# Side-chain swaps in an antibody Fv against CopZ

The binder covers a compact patch on CopZ, a bacterial copper chaperone: a cysteine-bearing loop, the exposed face of the helix that follows it, and a neighbouring turn at the end of a second helix. Every structure and every effect on binding described here is predicted by computation, and none is measured.

Target sequence: MAETKIAIEGMSCQHCVMAVKKALGSVPGILETDVQIGSASVKFDDSKAKKEDIENSIEKAGYKVVRK

Starting Fv: VH: EVQLVQSGAEVKKPGSSVKVSCKASGGNFRFSIISWVRQAPGQGLEWMGGIAPFLEEINYAQKFQGRVTITADESTSTAYMELSSLRSEDTAVYYCARKSLLDEDVVISWGQGTLVTVSS VL: NFMLTQPHSVSESPGKTVTISCTRSSGSIGSEFVYWYQQRPGSAPTTVIYRNDKRPSGVPDRFSGSIDSSSNSASLTISGLKTEDEADYYCQSYEDGTIAMVFGGGTKLTVL

A model of the two together, with the target as the first chain:
């Protein structure tokens, strides 16, 4: 059981929130999401998913993850 | 730039159906919100419904629920709106409009409009 | 579920400035972006303002948009009015968190 908060650029409207939620829904092992403009908080089963899988799904939807 | 080209004008009888197409060129069709908006003579813009292929969402205005069907074909970048049980008050210009889900492409583009005339 | 209310008509002389209001009936005007469309007679609408206050390429800088949380409204301002600005203008927003559009009733601008 793991949790991460991801900062996201290029995410400026509620349609962007809908798109990120949709992208995260395609990742096996996601348990809970809280997506706001500029960020996503994700609880996940770390035997099924890695933080990288979550970050990659957001980037495939056209948004930029801020990695630091 | 995204361009939206709609099918031609139609004359219909009451009780029939009409299907209007909207072909997008440019942009990313899968990450689009395609909206259908009509305008009766001398009236304002009225939203009928929309489709967002990436979101797997279709949404209809309550007024048109049960009479309107909106679909999209990603392979041809074309959206369709079908309105059934036509009445004379359905006489209008029907527009498609497109917005991107992506921040880089955020201006709403409009099709040229399709006049649908419903008369006996 | 909210409405956007615009004045039915406005008129002003060439060279002057006009402001068209767009008032949201419930919820915050800031919850979703506001768009403005110009529609000349016999033509499709075109976007003159997107995301509250931004102009598409090709739209003159005499067109400006703003929102005001205290009056829960958006405004389109056209300065240096030209006869070619005579058109209908619509504000539009989205129902919060949906793809459903909400249009204002439209404003007929006459340039006399």
């Amino acid at each position: 059981m793991a949790e991460t908060k991801i900062a996201i650029e290029g995410m400026s409207c509620q349609h962007c929130v809908m798109a990120v939620k949709k992208a995260l829904g395609s990742v096996p092992g996601i348990l809970e999401t809280d997506v706001q403009i500029g960020s996503a908080s994700v609880k996940f089963d770390d035997s099924k998913a890695k933080k990288e899988d979550i970050e990659n799904s957001i980037e495939k939807a056209g948004y930029k993850v801020v990695r630091k | 730039e995204v361009q939206l080209v709609q099918s031609g004008a139609e004359v219909k009888k009451p009780g029939s159906s009409v299907k209007v197409s909207c072909k997008a060129s440019g942009g990313n069709f899968r990450f689009s919100i395609i909206s259908w908006v009509r305008q009766a003579p001398g009236q304002g813009l009225e939203w009928m419904g929309g489709i967002a292929p990436f979101l797997e969402e279709i949404n209809y205005a309550q007024k048109f629920q049960g009479r309107v069907t909106i679909t999209a074909d990603e392979s041809t970048s074309t959206a369709y709106m079908e309105l059934s049980s036509l009445r004379s008050e359905d006489t209008a210009v029907y527009y498609c409009a497109r917005k991107s889900l992506l921040d880089e492409d955020v201006v709403i583009s409009w099709g040229q409009g399709t006049l649908v005339t419903v008369s006996s | 579920n909210f409405m956007l209310t615009q004045p039915h008509s406005v008129s002003e002389s060439p060279g002057k400035t006009v402001t068209i209001s767009c008032t949201r009936s419930s919820g915050s005007i800031g919850s979703e972006f506001v768009y403005w469309y110009q529609q000349r007679p016999g033509s499709a609408p075109t976007t003159v303002i997107y995301r509250n206050d931004k102009r598409p390429s090709g739209v003159p800088d005499r067109f400006s948009g703003s929102i005001d949380s205290s009056s829960n409204s958006a405004s389109l301002t056209i300065s240096g009015l030209k006869t070619e600005d005579e058109a209908d203008y619509y504000c539009q927003s989205y129902e919060d968190g949906t793809i459903a559009m909400v249009f204002g009733g439209g404003t007929k601008l006459t340039v006399l």

Numbering is sequential along each chain and follows no antibody scheme. Binder residues are marked heavy or light, and unmarked residues belong to the target.

Target H15 sits in the middle of the starting interface, surrounded by heavy I33, heavy K99, heavy L101, light Y94 and the backbone of light T98. On one side, CDR-H2 covers M18, A19, K22 and A23 along the helix. On the other, heavy D103, light F33 and light R51 meet the loop from G10 to C13. Heavy F31 and CDR-H3 reach the turn formed by A61, G62 and Y63. Each trial is made on the current lead and compared with it, beginning with the starting Fv.

## The helix face and the light-chain rim

Trial 1, heavy F54Q + heavy E56D, is predicted to bind more weakly. In CDR-H2, the heavy F54 ring lies across A19, K22, A23 and A61, whereas glutamine only grazes K22. The shorter acid at heavy 56 keeps the salt bridge to K22. Farther away, several contacts with S12 disappear, although heavy K99 gains one with C13. Losing a nonpolar cover over the alanines is the likelier cause, but the two swaps are not tested separately.

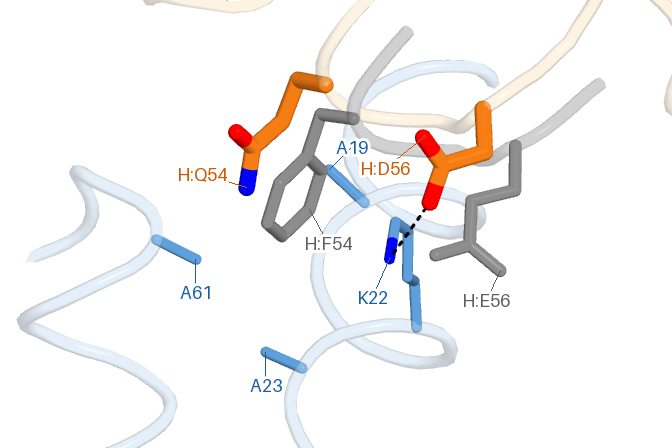
Heavy F54Q + heavy E56D beside A19, K22, A23 and A61, with old side chains in gray, new ones in orange and target residues in blue. Here and below, any dashes link polar atoms that lie close in one sampled model; the text follows the consensus of the predictions, so the two can differ.

Trial 2 makes light F33V + light Y94K, and predicted binding is far weaker. Light F33 in CDR-L1 rests against S12 and C13, and light Y94 in CDR-L3 against H15. The variant cannot be placed reliably on the target, so its contacts are unknown. Removing both rings while bringing a positive charge near H15 plausibly undermines this side of the site.

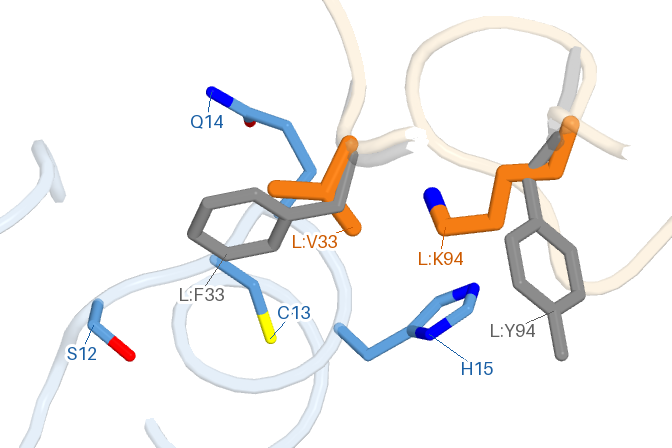
Light F33V + light Y94K, laid onto the current lead's pose, near S12, C13, Q14 and H15.

In trial 3, light I99Y weakens predicted binding. The CDR-L3 isoleucine only brushes H15 and M18. Tyrosine makes fuller contact with H15, and heavy L102 picks up Y63. These gains do not explain the result, and they show that added contact need not mean a better design.

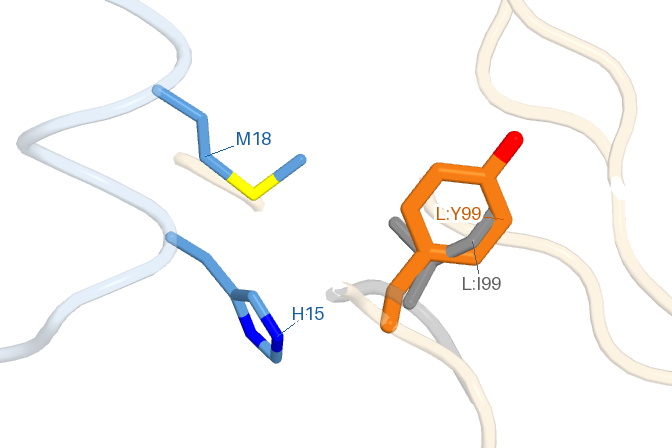
Light I99Y next to target H15 and M18.

Trial 4, light E32K, leaves predicted binding about the same. Either side chain at this CDR-L1 position lies against Q14. The variant adds backbone hydrogen bonds from light E95 and light G97 to Q14, plus a contact between heavy D103 and M11, with no net benefit. Tolerance of a charge reversal suggests that charge matters little here. The swap is not kept.

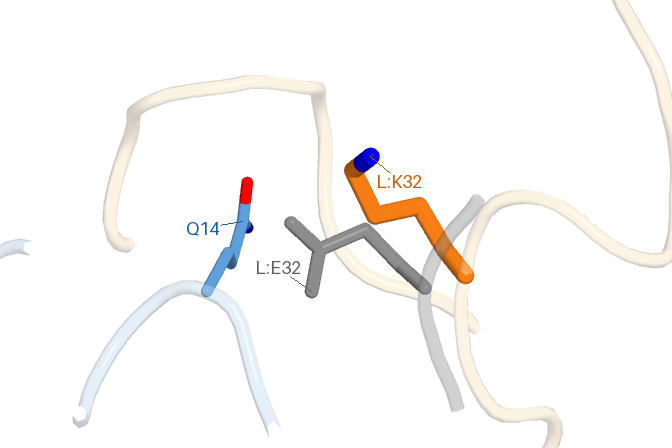
Light E32K alongside target Q14.

With heavy F54N + light E32L, trial 5 is predicted to bind more weakly. Leucine preserves the Q14 contact, but asparagine merely skims A19 and K22, leaving the broad footprint of heavy F54 mostly uncovered. Target S12 also loses its contact with light F33 and its backbone hydrogen bond to heavy D103. As in trial 1, suspicion falls on a polar amide replacing the ring, though the second swap may contribute.

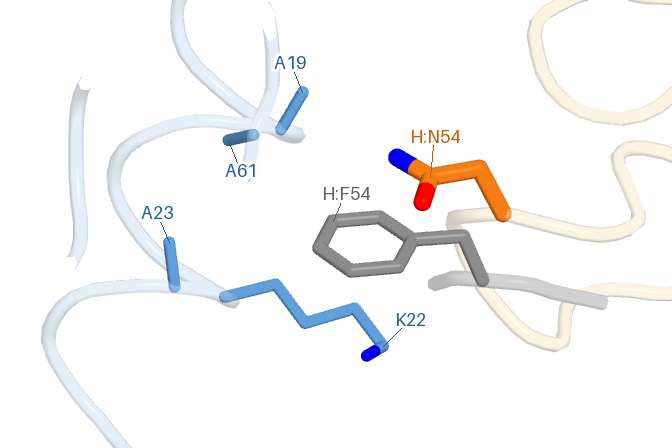
Heavy F54N facing target A19, K22, A23 and A61.

## The cysteine loop and the H15 pocket

Trial 6 pairs heavy D103M + light Y94T and gives a large drop in predicted binding. In CDR-H3, heavy D103 touches G10 and hydrogen bonds to the backbone of M11 and S12 and to the S12 side chain. A carboxylate suits such a cluster of donors, and methionine cannot stand in for it. Threonine meanwhile removes the ring beside H15. No dependable arrangement emerges for the variant, and either loss could be responsible.

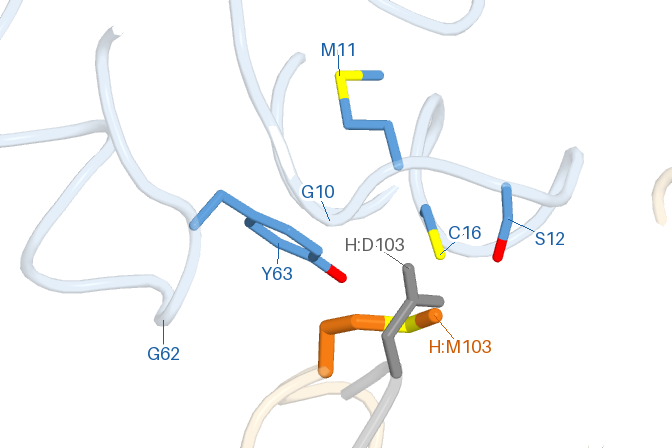
Heavy D103M with target G10, M11, S12, C16, G62 and Y63.

Heavy I33N alone, in trial 7, is predicted to bind far more weakly. The CDR-H1 isoleucine presses against H15, and with asparagine the complex has no well-defined structure. The likely reading is that this position supplies a nonpolar wall for the histidine ring. A residue with a small footprint can evidently matter a great deal.

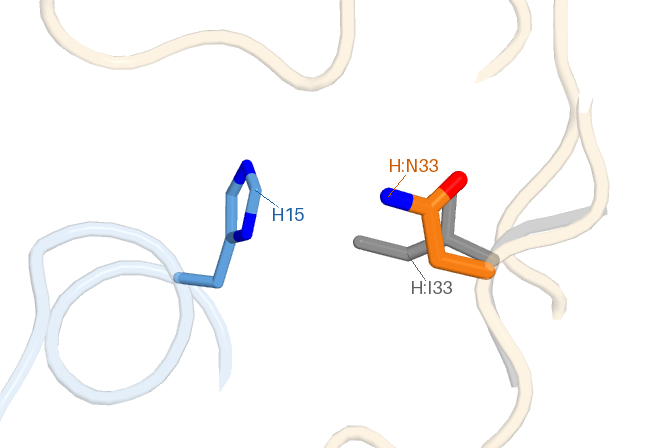
Heavy I33N, overlaid on the current lead's pose, beside target H15.

## Along the helix and back to S12

Trial 8, heavy L55F + heavy L101A, lowers predicted affinity. In the current lead, heavy L55 nestles among M18, A19 and K22, while heavy L101 contacts H15 and hydrogen bonds through its backbone to Y63. The variant docks differently, with phenylalanine on V66 and K68 and the alanine backbone bonded to that of R67. These contacts reflect a relocated binder, perhaps because the original fit is spoiled by one or both swaps.

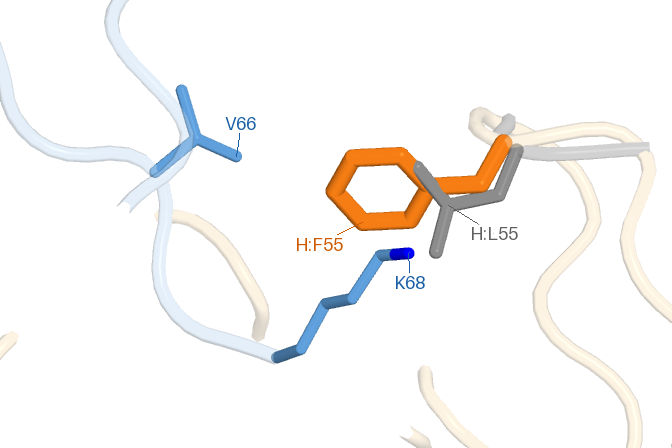
Heavy L55F near target V66 and K68, with the old binder laid onto the new pose.

Trial 9 tests heavy L55W by itself, and it too is predicted to bind more weakly. The binder again shifts, with tryptophan meeting A7 and V66 instead of the helix. Both aromatic replacements thus come with a changed docking position, suggesting that the space among M18, A19 and K22 fits leucine but not a bulky ring.

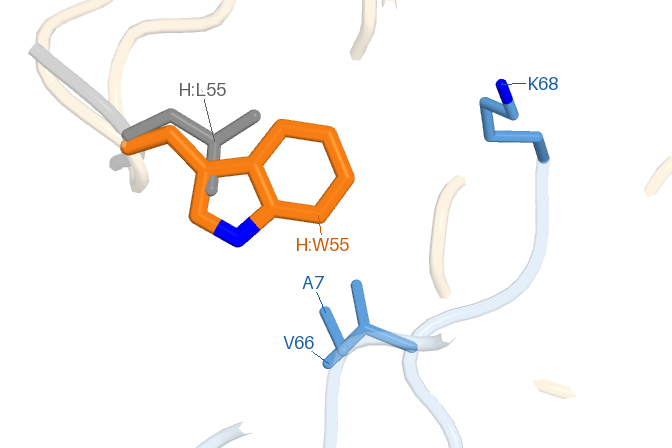
Heavy L55W near target A7, V66 and K68, with the old binder superimposed on the new pose.

Trial 10, light R51Y, is predicted to bind more tightly. The CDR-L2 arginine hydrogen bonds to S12. Tyrosine does so too and also rests against that residue, although heavy D103 gives up its bond to the S12 backbone. A fairly rigid ring tipped with a hydroxyl probably suits this small polar residue better than a long, flexible cation. This variant becomes the current lead.

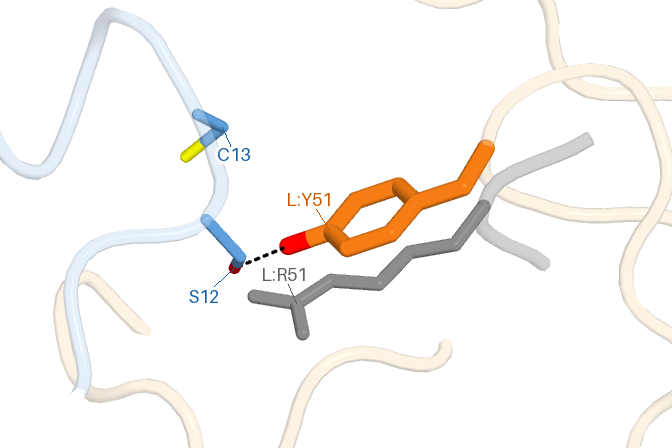
Light R51Y beside target S12 and C13.

## The heavy-chain loops over the helix

In trial 11, heavy F54L gives weaker predicted binding. Phenylalanine covers A19, K22 and A23 in the current lead, while leucine makes only glancing contact with A19, K22 and A61. Hydrogen bonds from heavy K99 to H15 and heavy D103 to S12 are lost, as is a contact between heavy L101 and A19. This single swap suggests that being nonpolar is insufficient. Like glutamine and asparagine, leucine lacks the broad, flat face that spans this patch.

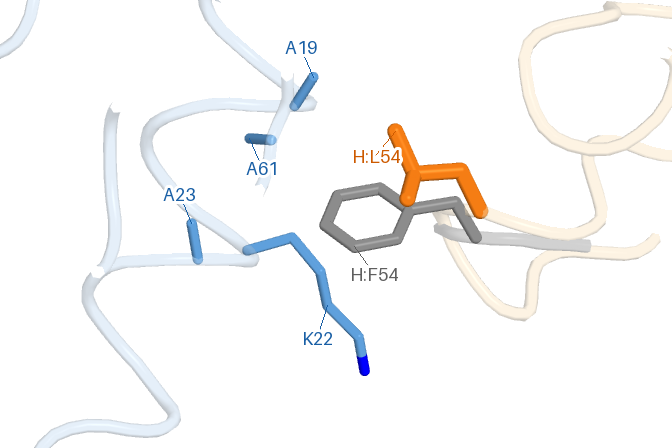
Heavy F54L opposite target A19, K22, A23 and A61.

Predicted binding falls steeply with heavy I33Y in trial 12. The isoleucine's contact with H15 gives way to a complex too uncertain to interpret. Tyrosine may simply be too large for the pocket. Taken with asparagine in trial 7, it points to a need for both modest size and nonpolar character.

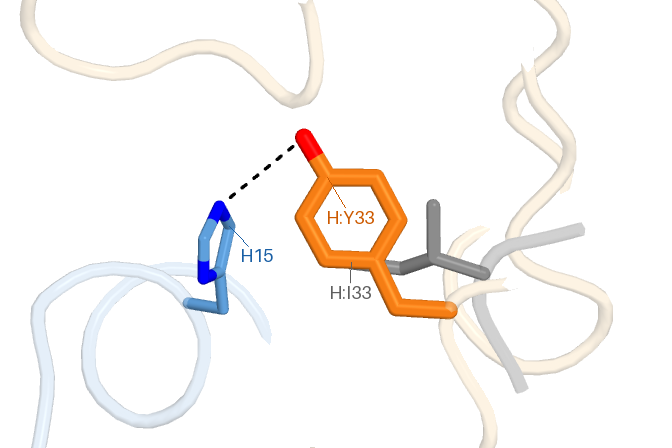
Heavy I33Y next to target H15.

Trial 13 combines heavy E57M + light D96T and is predicted to bind more tightly. The CDR-H2 glutamate hardly reaches M18, whereas methionine settles against it, pairing two flexible, nonpolar side chains. Light 96, in CDR-L3, has no consistent target contact before or after. The gain comes despite losing the heavy K99 hydrogen bond to H15 and the heavy L101 contact with A19. Packing on M18 is the visible explanation, but each swap also removes a negative charge, and neither is tested alone. Both join light R51Y in the current lead.

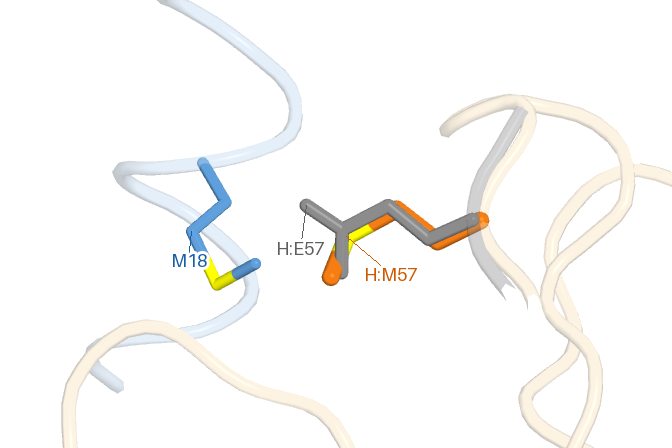
Heavy E57M alongside target M18.

## Around Q14, H15 and the Y63 turn

For trial 14, heavy L101N + light F33L, the prediction is weaker binding. Asparagine still meets H15 and adds C16, but the backbone hydrogen bond to Y63 is gone. Leucine at light 33 retains contact with C13, while light Y51 loses its hydrogen bond to S12. The missing bonds, or a more polar lining beside H15, could account for the decline, which cannot be assigned to one swap.

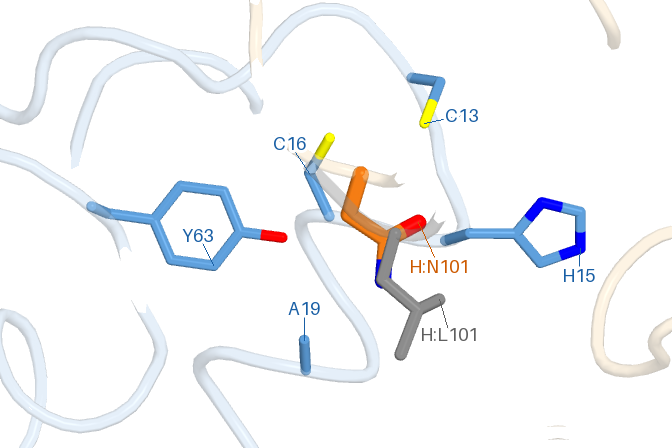
Heavy L101N among target C13, H15, C16, A19 and Y63.

Light S31D, in trial 15, makes no appreciable difference to predicted binding. Serine and aspartate both sit at the very edge of contact with Q14. This CDR-L1 position seems too peripheral for the added charge to count, and the current lead keeps serine.

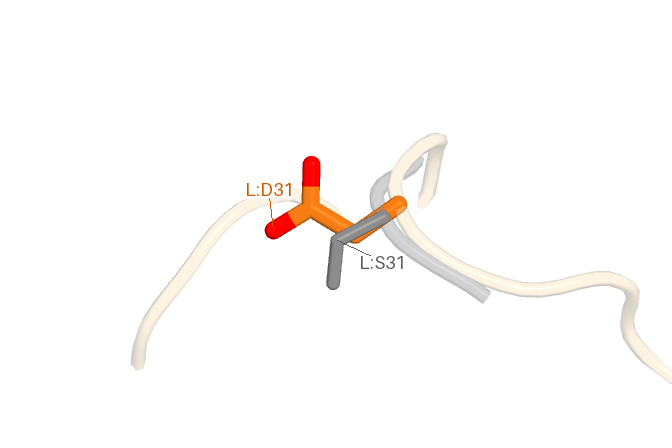
Light S31D, with no target residue near enough to be drawn.

Trial 16 introduces heavy F31M, and predicted binding tightens. The CDR-H1 phenylalanine leans on A61, while methionine contacts Y63 instead. Its flexible, sulfur-containing chain is a good general partner for an aromatic ring and may fit this turn more comfortably. The swap is carried into the current lead.

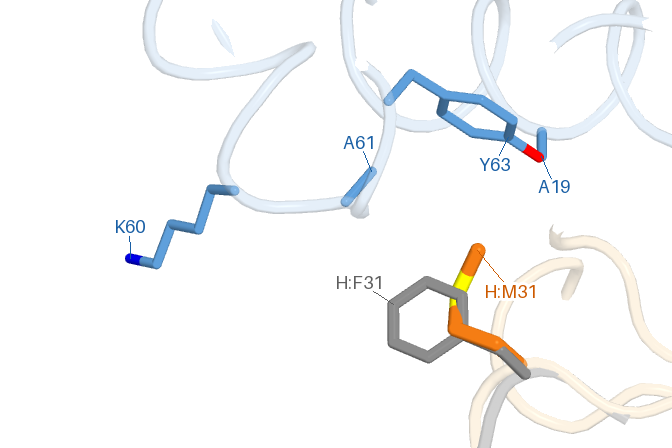
Heavy F31M with target A19, K60, A61 and Y63.

Trial 17, light Y94L, is predicted to bind more weakly. Leucine still contacts H15, and heavy D103 even gains packing against S12 and a hydrogen bond to its backbone, so the contacts alone do not account for the loss. An aromatic ring may partner histidine better than an aliphatic chain does. That would also fit the lysine and threonine variants in trials 2 and 6, though both carry a second swap.

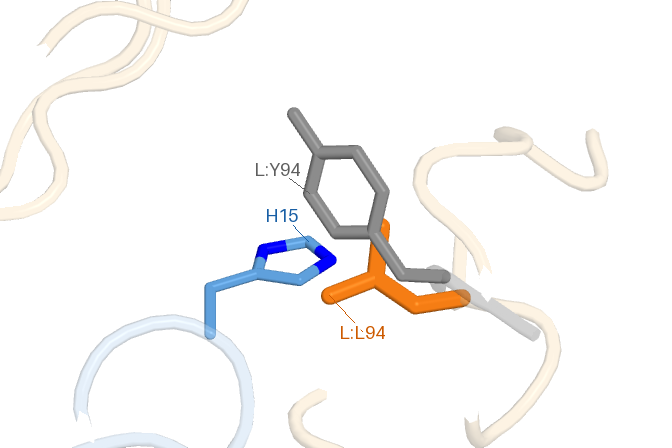
Light Y94L beside target H15.

## The whole interface

The best design is the lead from trial 16, carrying heavy F31M + heavy E57M + light R51Y + light D96T. It is predicted to bind far more tightly than the starting Fv, and its interface is modelled with confidence.

Final Fv: VH: EVQLVQSGAEVKKPGSSVKVSCKASGGNFRMSIISWVRQAPGQGLEWMGGIAPFLEMINYAQKFQGRVTITADESTSTAYMELSSLRSEDTAVYYCARKSLLDEDVVISWGQGTLVTVSS VL: NFMLTQPHSVSESPGKTVTISCTRSSGSIGSEFVYWYQQRPGSAPTTVIYYNDKRPSGVPDRFSGSIDSSSNSASLTISGLKTEDEADYYCQSYETGTIAMVFGGGTKLTVL

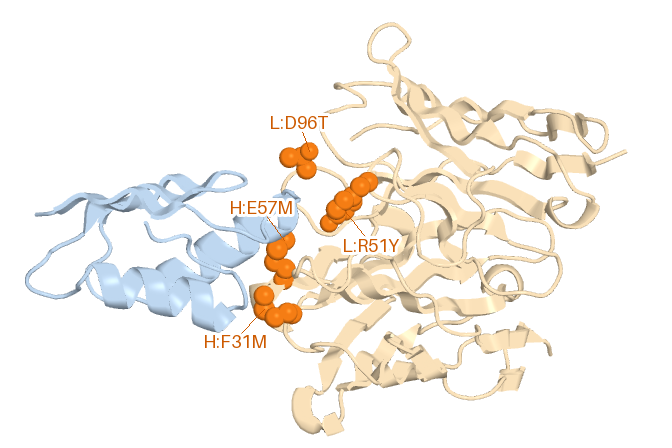
The final complex, with the target in pale blue, the binder in pale orange and side chains that differ from the start as orange spheres.

The predictions favor a close-fitting enclosure for H15, with a compact nonpolar isoleucine at heavy 33 and an aromatic ring at light 94. Heavy K99, heavy L101 and the backbone of light T98 complete it. Along the helix, they favor a broad ring at heavy 54 over the alanines and a leucine-sized chain at heavy 55. The best design also keeps an acid at heavy 56 for K22 and places methionine at heavy 57 against M18, the latter supported only by a paired swap.

At the cysteine loop, the preferred arrangement is tyrosine at light 51, both touching and hydrogen bonding to S12. Heavy D103 and light F33 look worth retaining, again on evidence from paired swaps. At the opposite turn, methionine at heavy 31 suits Y63, while light 31 and light 32 tolerate the charge changes tried.

The predictions argue against polar or bulky replacements at heavy 33, large rings at heavy 55, tyrosine at light 99, and giving up the aromatic side chain at either heavy 54 or light 94.